Reshaping a minibinder against HPr

A histidine that relays a phosphoryl group during bacterial sugar uptake marks this site on HPr, the phosphocarrier protein of Bacillota. Beside it lay a mostly helical surface that mixed arginines with nonpolar side chains. Every structure and binding change described here was computed, and none was measured.

Target sequence: MQKLTYKVKKMVGIHARPASALAQFARMYQSDIKLYCQNRCANAKRMVEIMELSIHKDEEILFEICGEDECRVVKALQQYCHSYL

Starting binder, 88 residues: NLSRRERLSLLVKEFFKKDLEELAKVERAKSKKAIKRFKRMLEEEYLEFEEFIEFFDEDIKKELEEIADEFMREILEKLRKVAKEIEQ

This is the structural model for those sequences.
């Protein structure tokens, strides 16, 4: 299992479009990916669950990644967060 | 005389008309399975919406995205209320 924390920097937080984009990105990988904010959990491959977290700018999020490609996923998510979140 | 924003809001509502009909069924059934199935359907419909709005100029596309986000948030709030009722 790999873990990644990140502080959201983009001003609007994770609205429908960013949630859809993140879910589509996550679906490219075999690993299970869980996203946490304020101890609430979402499947990161499901945009509606991501939206339900109501993530805003400056909130800390945690990814838990588990699967055969988990090491590749954590690296990809680090870059994704830096570029898009 | 409808403003552009009002016309675009009607377009979004029409695009998601079936989802609104299904939401009403979910609100009556009050089951976790119905909520889960609806969330999956809504996600799929939103992906189709993203393809649909690619036909518009960038300023209209951005406005449609904002309207759809507001619409999605309203739906999710109604689902949260249903889920809370089930827990009670």
């Amino acid at each position: 299992m790999q873990k990644l924390t990140y502080k959201v920097k983009k001003m609007v937080g994770i609205h429908a479009r960013p949630a859809s984009a993140l879910a589509q990105f996550a679906r490219m990988y075999q690993s299970d990916i869980k996203l946490y904010c304020q101890n609430r959990c979402a499947n990161a491959k499901r945009m509606v669950e991501i939206m339900e977290l109501s993530i805003h700018k400056d909130e800390e999020i945690l990814f838990e990644i588990c699967g055969e490609d988990e090491c590749r996923v954590v690296k990809a998510l680090q870059q994704y967060c830096h570029s898009y979140l | 005389n409808l403003s552009r924003r009002e016309r675009l809001s009607l377009l979004v509502k029409e695009f998601f008309k079936k989802d609104l009909e299904e939401l009403a069924k979910v609100e009556r059934a009050k089951s976790k399975k119905a909520i889960k199935r609806f969330k999956r359907m809504l996600e799929e419909e939103y992906l189709e919406f993203e393809e649909f709005i690619e036909f518009f100029d960038e300023d209209i596309k951005k406005e449609l995205e904002e309207i759809a986000d507001e619409f999605m948030r309203e739906i999710l709030e109604k689902l949260r209320k249903v889920a809370k009722e089930i827990e009670q």

The binder met HPr with its second and third helices, and the starting design served as the first running best.

The first mutant changed K to Y at position 39 and E to F at position 43. Its predicted affinity fell sharply. In helix 2, K39 had formed a salt bridge with the target's E52, while E43 had paired with the target's R27 and R46. Neutral rings could replace neither charge, which may explain why no reliable complex emerged.

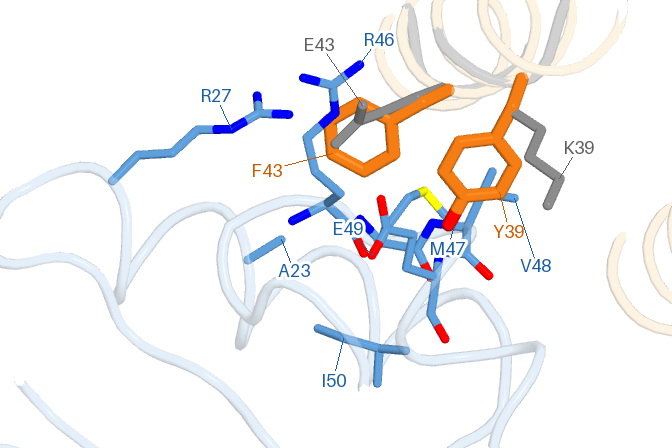
E43F and K39Y, overlaid on the earlier pose near the target's R27, R46 and V48, with old side chains gray, new ones orange and target residues blue. Each close-up shows one of several predicted models, with close polar atoms joined by dashes; the description keeps to bonds found in a majority of the models.

For Y to T at position 46, the computed call was much weaker binding. The tyrosine had reached from helix 2 onto the target's A16, S20 and M47. Threonine was probably too short to cover that patch, and this mutation alone left the binding mode uncertain.

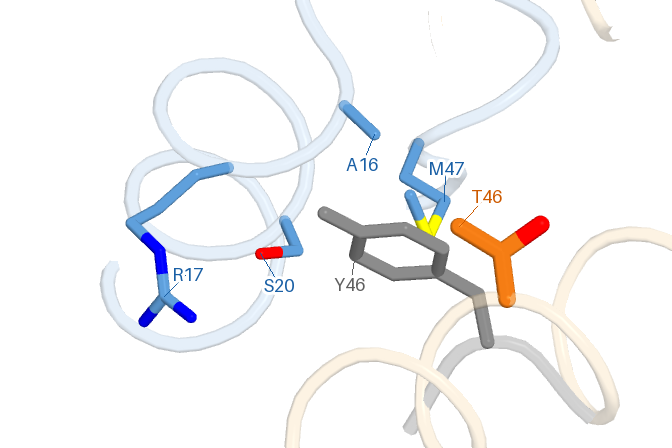
Y46T beside the target's A16, R17, S20 and M47.

Next came E to W at position 43, Y to L at 46, I to W at 53 and L to I at 76. My guess from the model was that they greatly weakened binding, and no dependable pose remained. The E43 salt bridges and Y46 ring were gone, and helix 3's contact with the target's V48 and M51 through L76 was also altered, so blame could not be assigned.

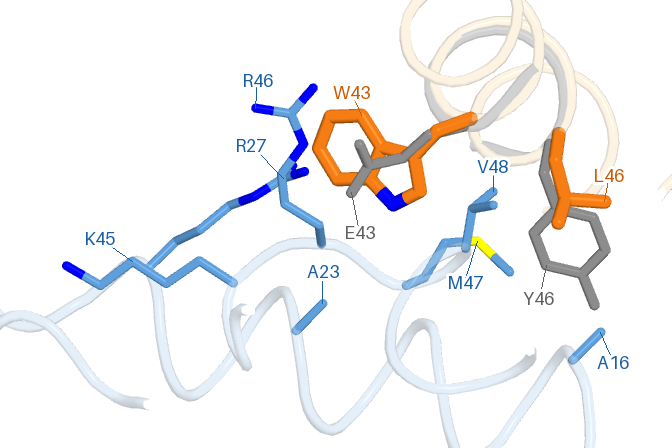
E43W and Y46L, overlaid on the earlier pose near the target's A16, R27, R46 and M47.

Another mutant combined S to K at position 3, D to E at 19, M to R at 41 and L to E at 47. Its modelled affinity increased. Only position 47 touched HPr: leucine had rested on the target's Q24, whereas glutamate paired with its R27, which E43 released. The binder's L42 also settled against the target's V48. An acid plausibly suited this basic edge, though it was not tested alone. All four mutations entered the running best.

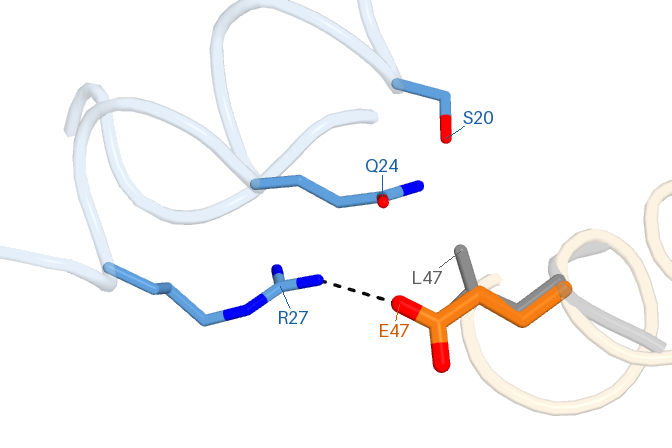
L47E near the target's S20, Q24 and R27.

With R to K at position 40 and E to I at 43, the predicted verdict was far worse, with no trustworthy pose. Lysine preserved the positive charge beside the target's R46. Isoleucine seemed the likelier problem, since it could neither pair with that arginine nor accept E43's hydrogen bonds from the backbone of the target's M47 and V48.

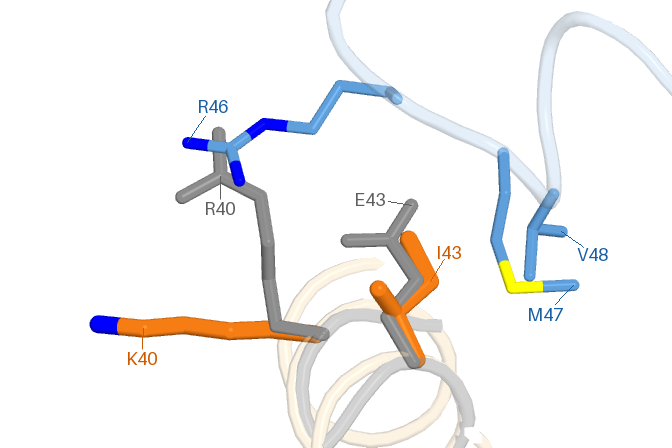
E43I and R40K, overlaid on the earlier pose by the target's R46, M47 and V48.

E to K at position 48, in helix 2, was expected to strengthen binding. Neither side chain made lasting contact with HPr, and the binder's D69 stopped leaning on the target's H15. The contacts did not explain the gain, but K48 joined the running best.

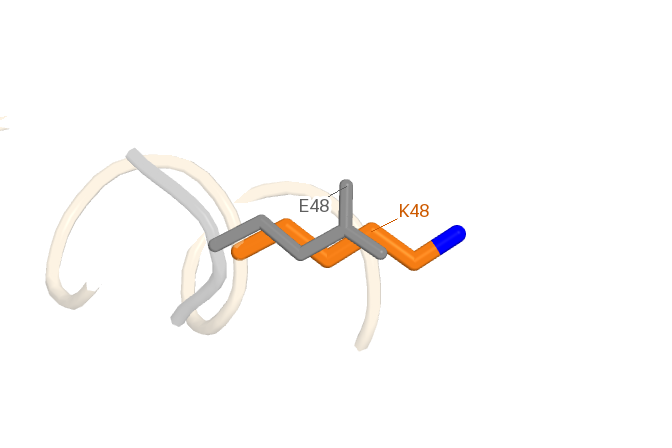
E48K, with no target residue near enough to draw.

A further mutant carried K to L at position 39, Y to H at 46, E to L at 65 and E to H at 58. Its computed affinity dropped steeply, and it could not be placed reliably. It gave up salt bridges from K39 to the target's E52 and from E65 to the target's R17, and put a smaller, more polar ring at 46. Any of these could have contributed.

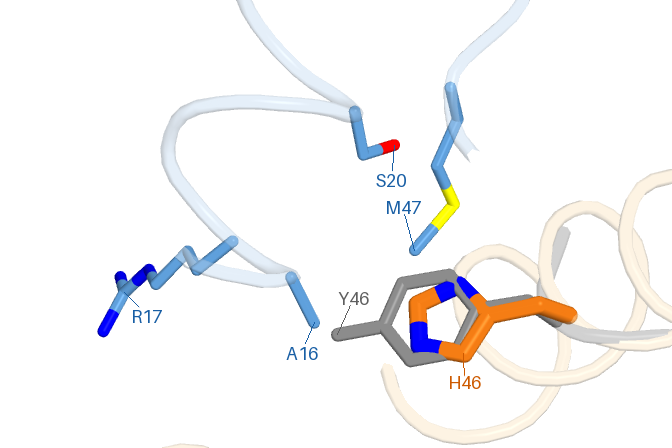
Y46H facing the target's A16, R17, S20 and M47.

For Y to E at position 46, E to D at 50, E to D at 65 and D to S at 69, the model's call was much worse, without a credible pose. A charge now faced the largely nonpolar patch that tyrosine had covered. The shorter side chains may also have fallen short of their target partners: S20 and Q24 for position 50, R17 for 65, and the A16 backbone for 69.

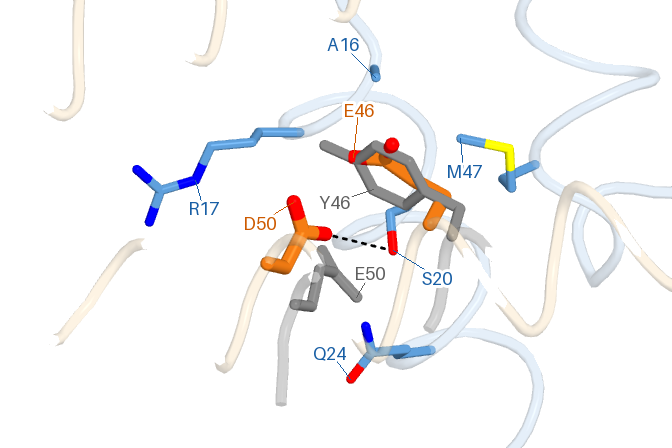
Y46E and E50D near the target's A16, S20, Q24 and M47.

E to L at position 22, in helix 1, was predicted to weaken binding. Neither residue engaged HPr. The binder's L76 replaced L42 against the target's V48, and D69 returned to the target's H15, but these shifts gave no clear cause.

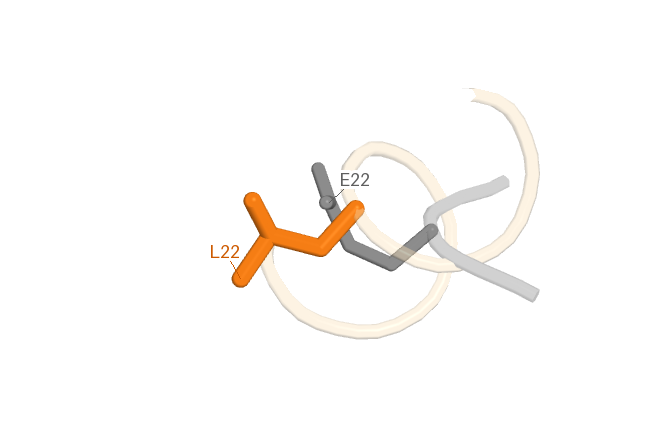
E22L, with no target residue within drawing range.

The next mutant changed K to Q at position 39, R to E at 40, E to Y at 47 and M to E at 72. Its predicted affinity plunged, and its pose became uncertain. The salt bridges to the target's E52 and R27 were forfeited, and an acid replaced the helix 3 methionine that had nestled against the target's A16 and M51. Any benefit from a negative charge near the target's R46 was apparently outweighed.

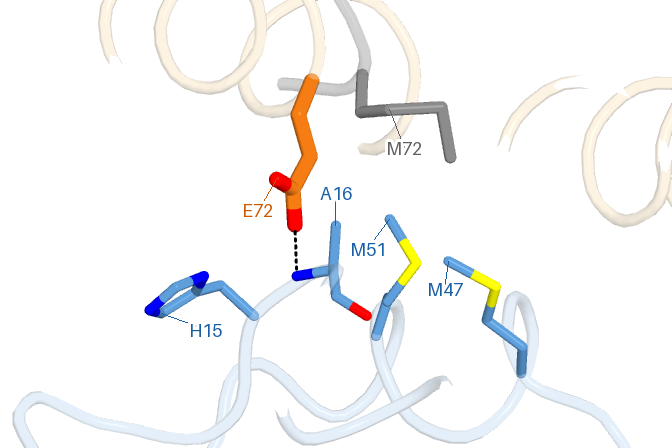
M72E beside the target's H15, A16, M47 and M51.

For E to N at position 65, the computed call was about the same binding. Glutamate had formed a salt bridge with the target's R17, whereas asparagine only grazed it. That bridge seemed dispensable, perhaps because water competed for both charges. The running best kept E65.

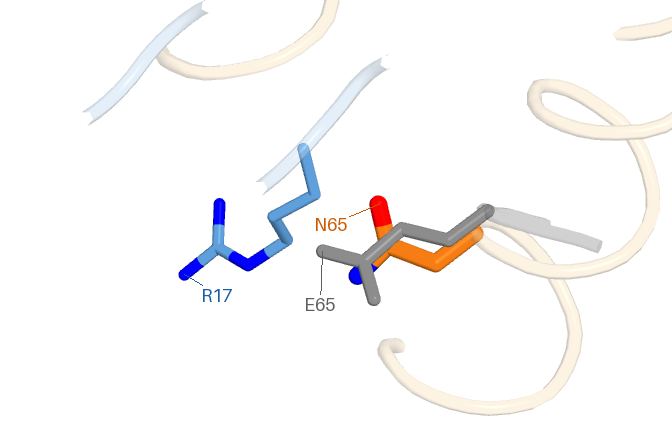
E65N next to the target's R17.

Then came R to F at position 40, E to I at 43, Y to F at 46 and E to M at 65. My guess from the prediction was that binding weakened greatly, and no convincing complex formed. Every replacement removed a polar group. Isoleucine at 43 was again a suspect, lacking glutamate's hold on the target's R46 and V48 backbone, but it was not isolated.

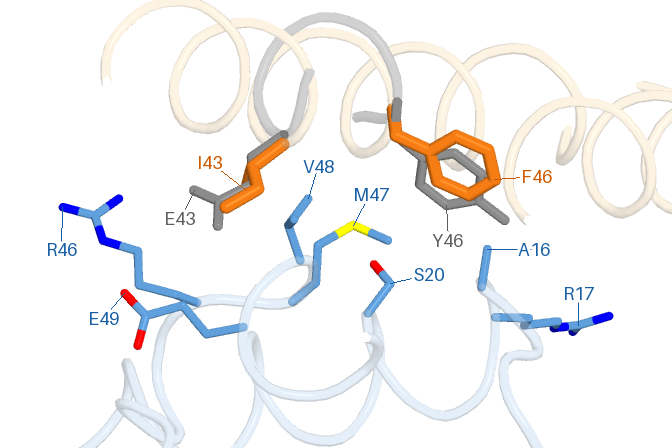
E43I and Y46F, overlaid on the earlier pose near the target's A16, R46, M47 and V48.

Another mutant paired E to K at position 44 with I to V at 53, both in helix 2. Its modelled affinity rose. Position 44 stayed clear of HPr, and valine just brushed the target's R17, where isoleucine had made no lasting contact. The binder's D69 regained the target's H15, while E43 lost its bond to the target's V48 backbone. These small shifts did not explain the gain. Both mutations were carried into the running best.

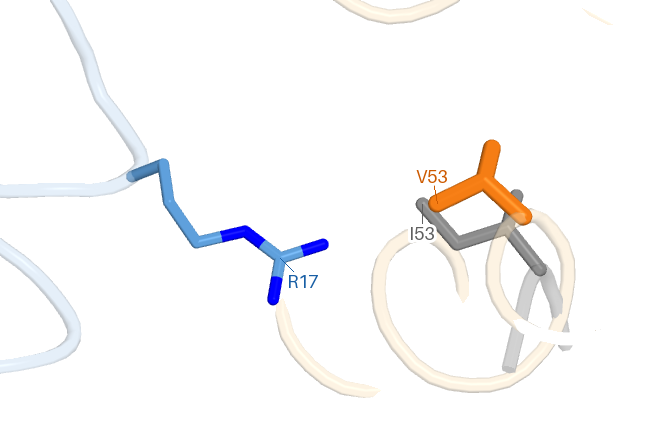
I53V near the target's R17.

With R to K at position 37 and I to L at 86, the predicted call was worse. Neither position, in helices 2 and 3 respectively, contacted HPr before or after. The binder's L42 again yielded the target's V48 to L76, though the reason for the decline was unclear.

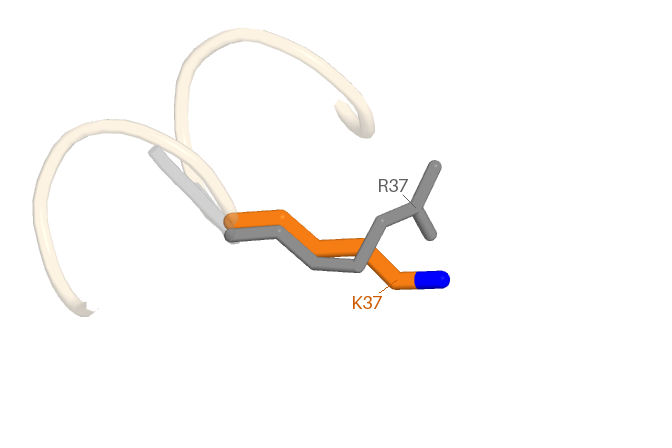
R37K, with no target residue close enough to show.

Together, E to A at position 43, Y to F at 46, E to G at 47 and E to R at 54 were expected to weaken binding, although the complex held. Alanine retained only a contact with the target's M47. Phenylalanine still covered the target's A16, S20 and M47, but lost tyrosine's hydrogen bond to the R17 backbone. G47 and R54 made no lasting contact, abandoning salt bridges to the target's R27 and R17. Lost charge pairing probably hurt, while the surviving pose suggested that a small residue at 43 was tolerated better than a bulky nonpolar one.

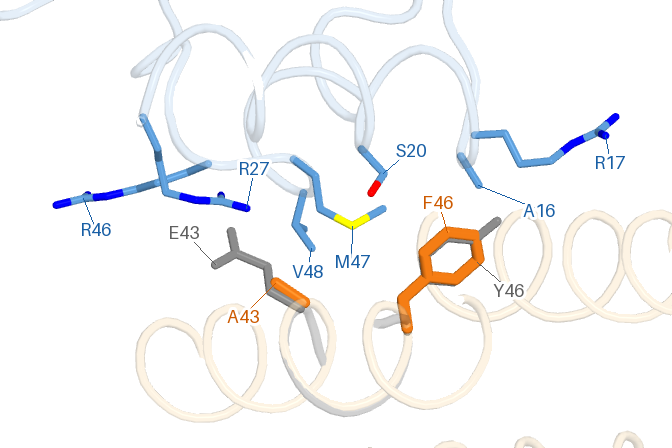
Y46F and E43A among the target's A16, R17, S20, R27, R46 and M47.

A further mutant changed A to L at position 24, E to V at 50, I to L at 86 and E to D at 87. Its computed affinity decreased. Only position 50 met HPr, where valine leaned on the target's R17 but could not keep glutamate's hydrogen bonds to S20 and Q24. That loss was a plausible cause, although L86 had appeared in another predicted decline, and the binder's L42 again left the target's V48.

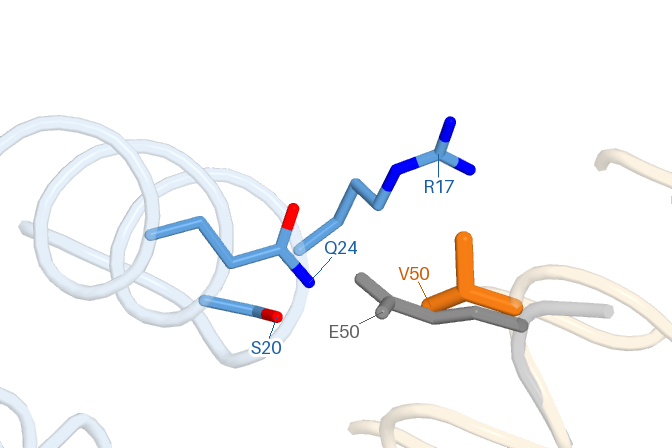
E50V near the target's R17, S20 and Q24.

The best design overall carried K3, E19, R41, K44, E47, K48 and V53. It had a confidently modelled interface and was predicted to bind far better than the start.

Final binder: NLKRRERLSLLVKEFFKKELEELAKVERAKSKKAIKRFKRRLEKEYEKFEEFVEFFDEDIKKELEEIADEFMREILEKLRKVAKEIEQ

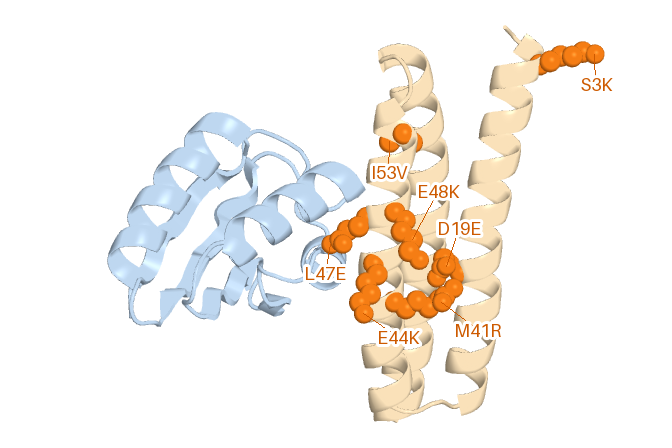
The whole final complex, with the target pale blue, the binder pale orange and side chains that differ from the start as orange spheres.

The predictions favored an aromatic ring at binder position 46, covering the target's A16, S20 and M47, with nonpolar L42 against the target's V48 and M72 and L76 against its M51. Around that core they favored glutamates: E43 for the target's R27, R46 and M47 backbone, E47 for R27, E50 for S20 and Q24, and E54 for R17. The binder's K39 complemented the target's E52, and D69 met its H15 and A16 backbone, while position 65 accepted a neutral amide. Lysine at 48 helped for reasons the contacts left open. The predictions disfavored a small residue at 46 and, on evidence from combined mutations only, bulky nonpolar residues at 43, acids in the nonpolar core and wholesale removal of the surrounding charge pairs.